User: The target is a bacterial protein with weak similarity to a toxin.

Target sequence: MEFNWSDDKNNLLLELRNVCFEDVVTSISNGKLLNIEKNPSKNFDNQYCLVVEISHYVYVVPFIKDKDLFFLKTIFPSRKQTKKYLGG

Starting antibody Fv, numbered sequentially along each chain: VH: QVQLQQSGPRLVRPSQTLSLTCAISGDSVSNTAPSWSWIRQSPSRGLEWLGRTFYHSRWRNDYAVSVKSRITVNPDTSRNQFTLQLNSVTPEDTALYYCARPPGPPAAAAFGYWGQGTLVTVSS VL: QSALTQPASVSGSPGQSITISCTGTSSNIGGYEDVTWYQQHPDKAPKVLLYYGFERFSGVSSRFSGSKSGNTASLTISGLQAEDQADYHCSSFSSSSGAVFGGGTKLTVL

Expert: All structures and binding changes here are computed predictions, not experimental observations.

User: Heavy P106, in CDR-H3, only brushes target L16, R17, N18 and Y59. What does heavy P106G do?

Expert: It is predicted to improve binding greatly and becomes the running best. The glycine backbone hydrogen-bonds to target R17, while heavy F54 gains contact with target L14, and light Y52 with target R17 and F76. Glycine has the amide hydrogen and flexibility that proline lacks, which probably lets the loop settle better.

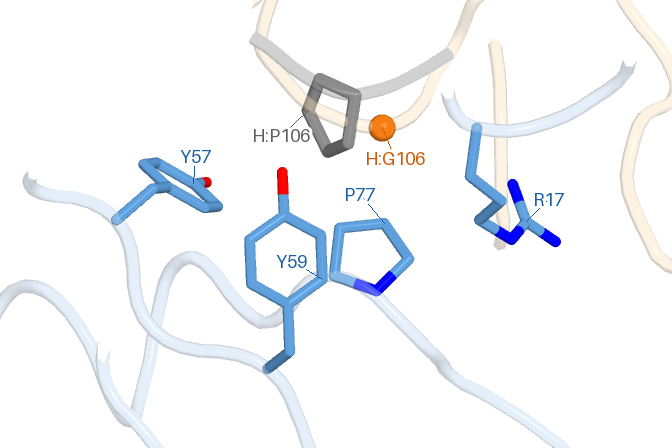
Heavy P106G near target R17, Y57, Y59 and P77, with the old residue gray, the new orange and the target blue. The close-ups each come from a single predicted structure, whose polar contacts are dashed; a bond that most other predictions lack is treated as absent in the text.

User: With that glycine kept, light Y52 in CDR-L2 rests against target R17, F76 and P77. What about light Y52N?

Expert: Predicted affinity falls sharply. Asparagine only grazes target P77, and heavy R52 loses its hydrogen bond to target N18. A small polar group seems a poor substitute for a ring on this largely nonpolar patch.

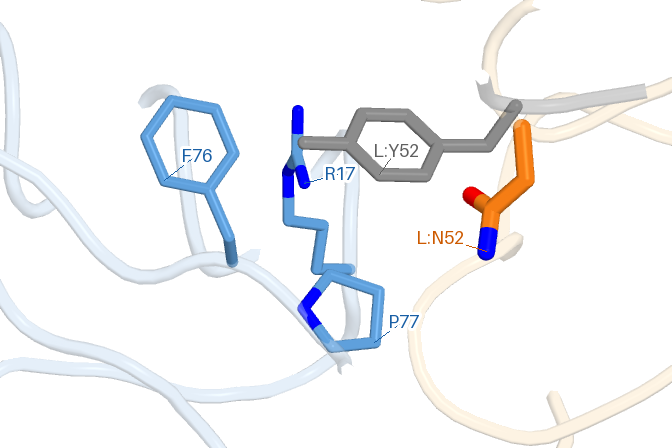
Light Y52N beside target R17, F76 and P77.

User: Light Y51, in the framework, just reaches target R79. How does light Y51Q fare?

Expert: It is predicted to be very harmful. The complex cannot be placed reliably, so contacts offer no explanation. The tyrosine may support neighbouring loops.

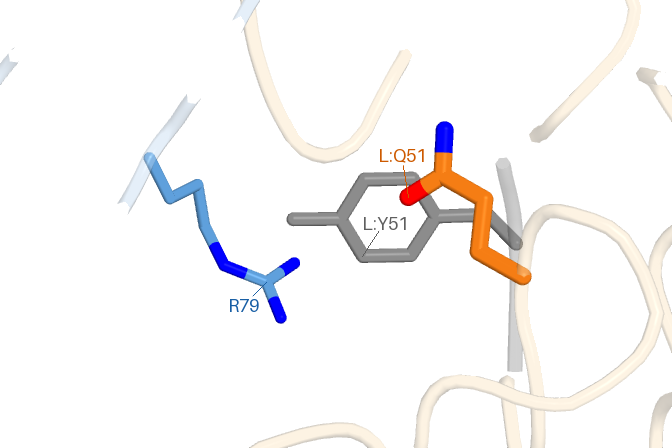
Light Y51Q near target R79.

User: And light Y51D + light R56S? Both original residues make marginal contact with target R79.

Expert: The pair is predicted to impair binding severely, and the binding arrangement is uncertain. Added negative charge might seem suited to an arginine, but no benefit shows, and the two effects cannot be separated.

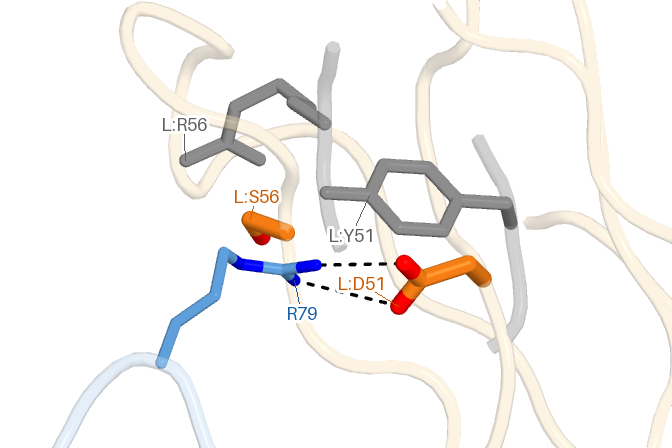
Light Y51D + light R56S near target R79.

User: Heavy P105 in CDR-H3 lies against target Y57. What happens with heavy P105R?

Expert: Predicted affinity falls steeply. Arginine keeps that contact and hydrogen-bonds to the target S55 backbone, but heavy P34 and heavy R52 lose their bonds to target N18. Fitting the long side chain probably disturbs more than the new bond repays.

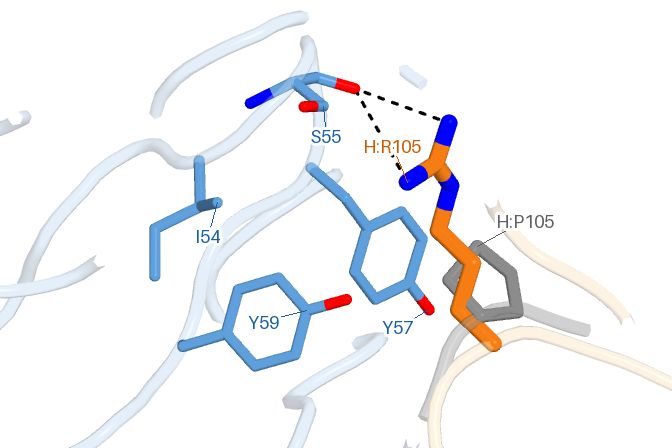
Heavy P105R among target I54, S55, Y57 and Y59.

User: What about heavy S35L + light Y52S? The CDR-H1 serine skims target N18, and the tyrosine covers target R17, F76 and P77.

Expert: Together they are predicted to be very harmful. Leucine leans on target N18, but that residue loses hydrogen bonds from heavy P34 and heavy R52, and light S52 has no lasting target contact. Crowding, the missing ring or both could be responsible.

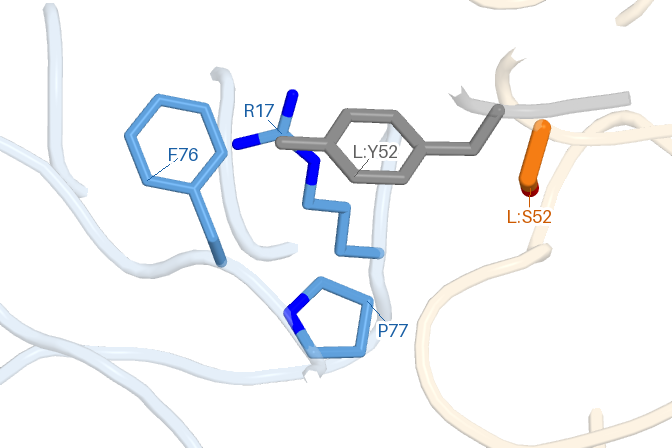
Light Y52S beside target R17, F76 and P77.

User: Heavy F54 in CDR-H2 sits against target L14 and N18. How does heavy F54N compare?

Expert: It is predicted to impair binding greatly. Asparagine hydrogen-bonds to target N18, but heavy R52 loses its bonds to target L14 and N18, and heavy R60 loses contact with that leucine. The ring likely both covers the leucine and organizes its neighbours.

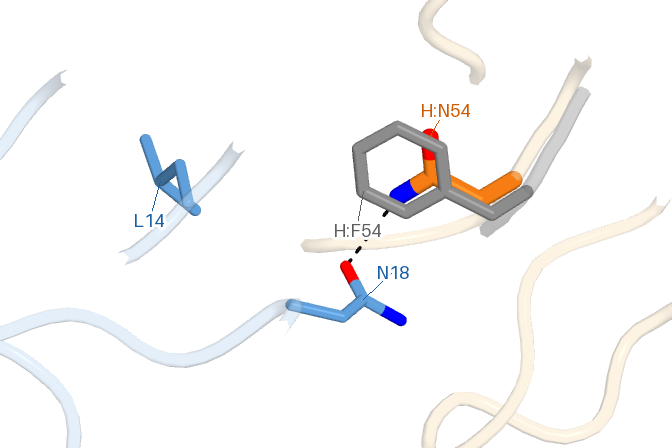
Heavy F54N with target L14 and N18.

User: Heavy G106 bonds to target R17, while light D34 in CDR-L1 forms a salt bridge with it and touches target L16. What does heavy G106W + light D34Y do?

Expert: Predicted affinity falls a long way, and no dependable structure emerges. The design removes the acidic partner of target R17 and adds two bulky rings nearby, so either change could be at fault.

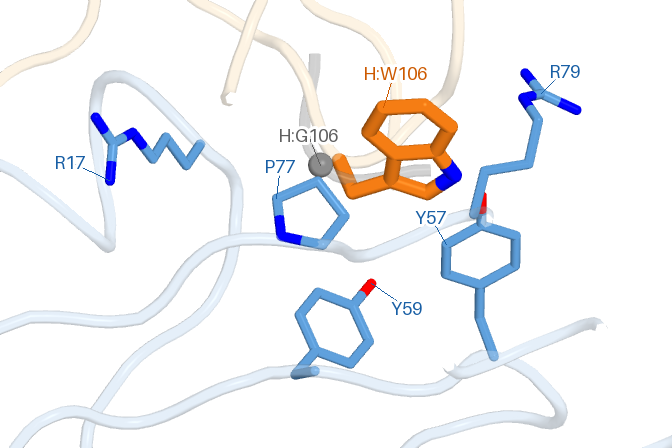
Heavy G106W among target R17, Y57, Y59, P77 and R79.

User: Light Y32 in CDR-L1 brushes target L12 and L16. What about light Y32N?

Expert: That is predicted to impair binding. Although asparagine settles against target L16, heavy P34 and heavy R52 lose their hydrogen bonds to target N18. The cost may come from a shift across the interface.

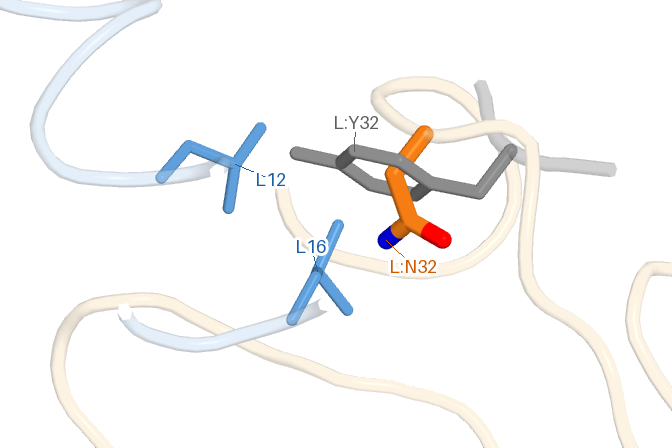
Light Y32N near target L12 and L16.

User: How does light Y52W fare in place of the tyrosine touching target R17, F76 and P77?

Expert: Predicted affinity falls, though less than with asparagine. Tryptophan keeps only the target P77 contact. An aromatic face seems useful here, but the double ring may fit less well.

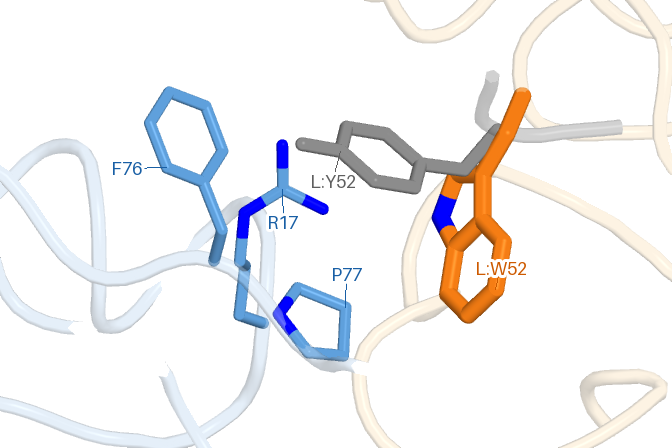
Light Y52W beside target R17, F76 and P77.

User: Heavy P105 contacts target Y57, and light E55 in CDR-L2 forms a salt bridge with target R79. What follows from heavy P105G + light E55F?

Expert: The combination is predicted to be very harmful, leaving no trustworthy placement on the target. Phenylalanine cannot supply the charge pairing, and glycine may loosen CDR-H3, but this design isolates neither effect.

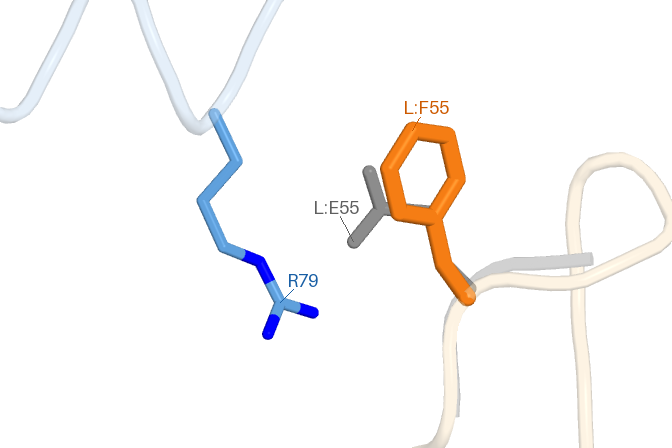
Light E55F near target R79, with the variant overlaid on the earlier design's pose.

User: And heavy A33D + light Y52A? The CDR-H1 alanine's backbone bonds to target N18, and the tyrosine meets target R17, F76 and P77.

Expert: There is a large fall in predicted affinity. Aspartate keeps the backbone bond, but light A52 makes no consistent target contact, and heavy R52 loses its bonds to target L14 and N18. Ring loss would fit the earlier results, though the new charge may contribute.

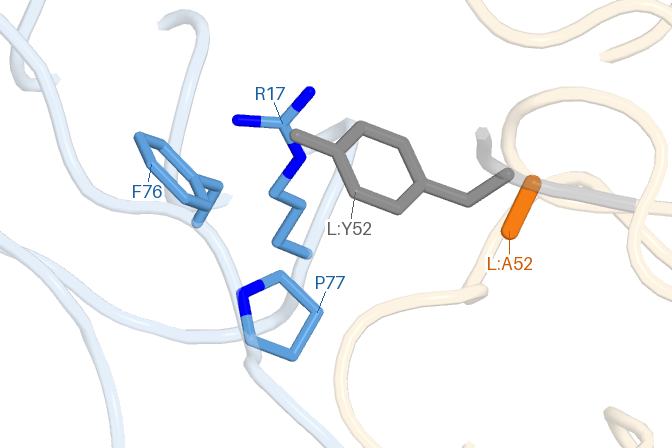
Light Y52A beside target R17, F76 and P77.

User: What does light Y51E do, given the tyrosine's glancing contact with target R79?

Expert: It is predicted to impair binding severely, and the structure is too uncertain to show a salt bridge. As with glutamine and aspartate, the loss may reflect missing aromatic support within the antibody.

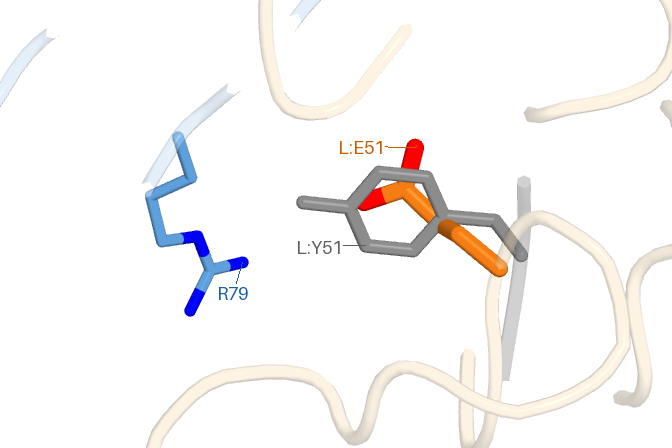
Light Y51E near target R79, with the variant overlaid on the earlier design's pose.

User: What about heavy P105G alone, replacing the proline against target Y57?

Expert: This too is predicted to be very harmful. Glycine merely skims target Y57, Y59 and P77. Heavy G106 gains a backbone bond to target Y59, but some heavy-chain contacts with target L14 and N18 disappear. Given the arginine result, proline's compact, rigid ring probably matters.

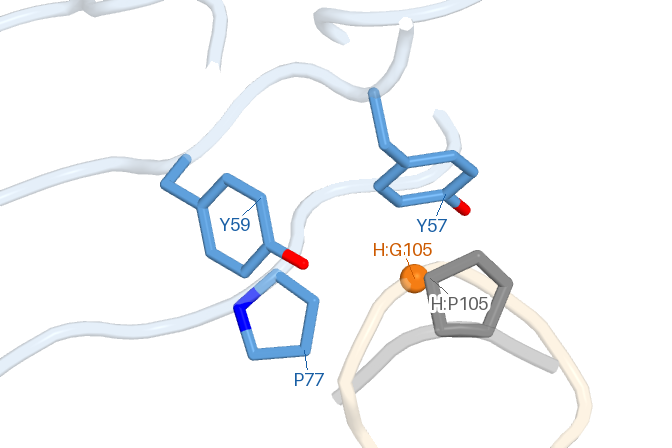
Heavy P105G near target Y57, Y59 and P77.

User: Heavy P34 in CDR-H1 bonds through its backbone to target N18, and light Y52 touches target R17, F76 and P77. What does heavy P34A + light Y52F do?

Expert: Predicted affinity rises, making this the running best. Alanine keeps the backbone bond, though heavy A33 loses its own, and phenylalanine retains only the target P77 contact. The contacts do not explain the gain. A more relaxed loop or removal of the hydroxyl might help, but neither change is tested alone.

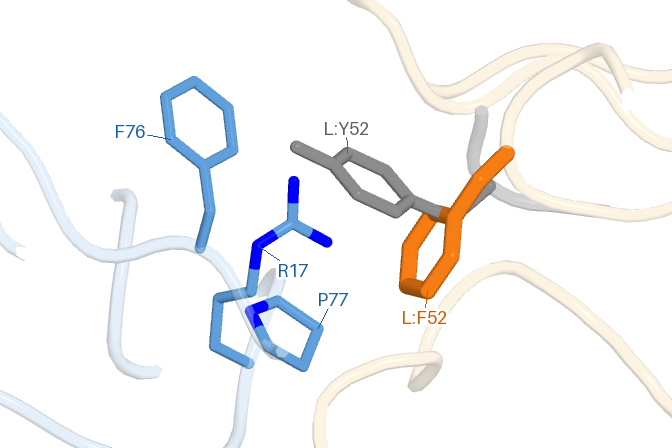
Light Y52F beside target R17, F76 and P77.

User: Which design is best overall?

Expert: Heavy P34A + heavy P106G + light Y52F, which is predicted to improve binding greatly over the start and has a confidently modelled interface.

Its sequence: VH: QVQLQQSGPRLVRPSQTLSLTCAISGDSVSNTAASWSWIRQSPSRGLEWLGRTFYHSRWRNDYAVSVKSRITVNPDTSRNQFTLQLNSVTPEDTALYYCARPPGPGAAAAFGYWGQGTLVTVSS VL: QSALTQPASVSGSPGQSITISCTGTSSNIGGYEDVTWYQQHPDKAPKVLLYFGFERFSGVSSRFSGSKSGNTASLTISGLQAEDQADYHCSSFSSSSGAVFGGGTKLTVL

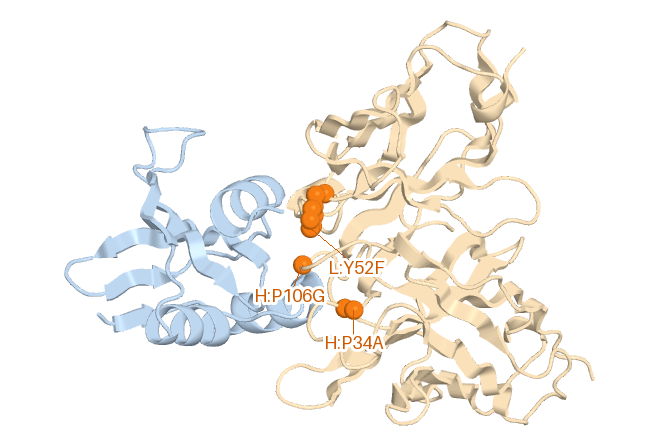
The whole final complex, with the target pale blue, the binder pale orange and side chains that differ from the start as orange spheres.

User: What does this target want from a binder?

Expert: The predictions favor a close hold on target L14 through N18. Heavy R52 supplies side-chain hydrogen bonds, while heavy A34, G106 and A108 are small residues that bond through their backbones. Heavy F54 and light F93 provide aromatic cover, and acidic light D34 pairs with target R17.

Around that core, they favor rigid heavy P105 against target Y57, a single aromatic ring at light 52 against target P77, and tyrosine at light 51. Heavy H56 bonds to target D23 and light E55 pairs with target R79, though neither is tested alone.

They disfavor trading these aromatic rings for small or polar residues, replacing heavy P105, keeping proline at heavy 106, and gaining a local contact at the expense of the hydrogen bonds from heavy R52.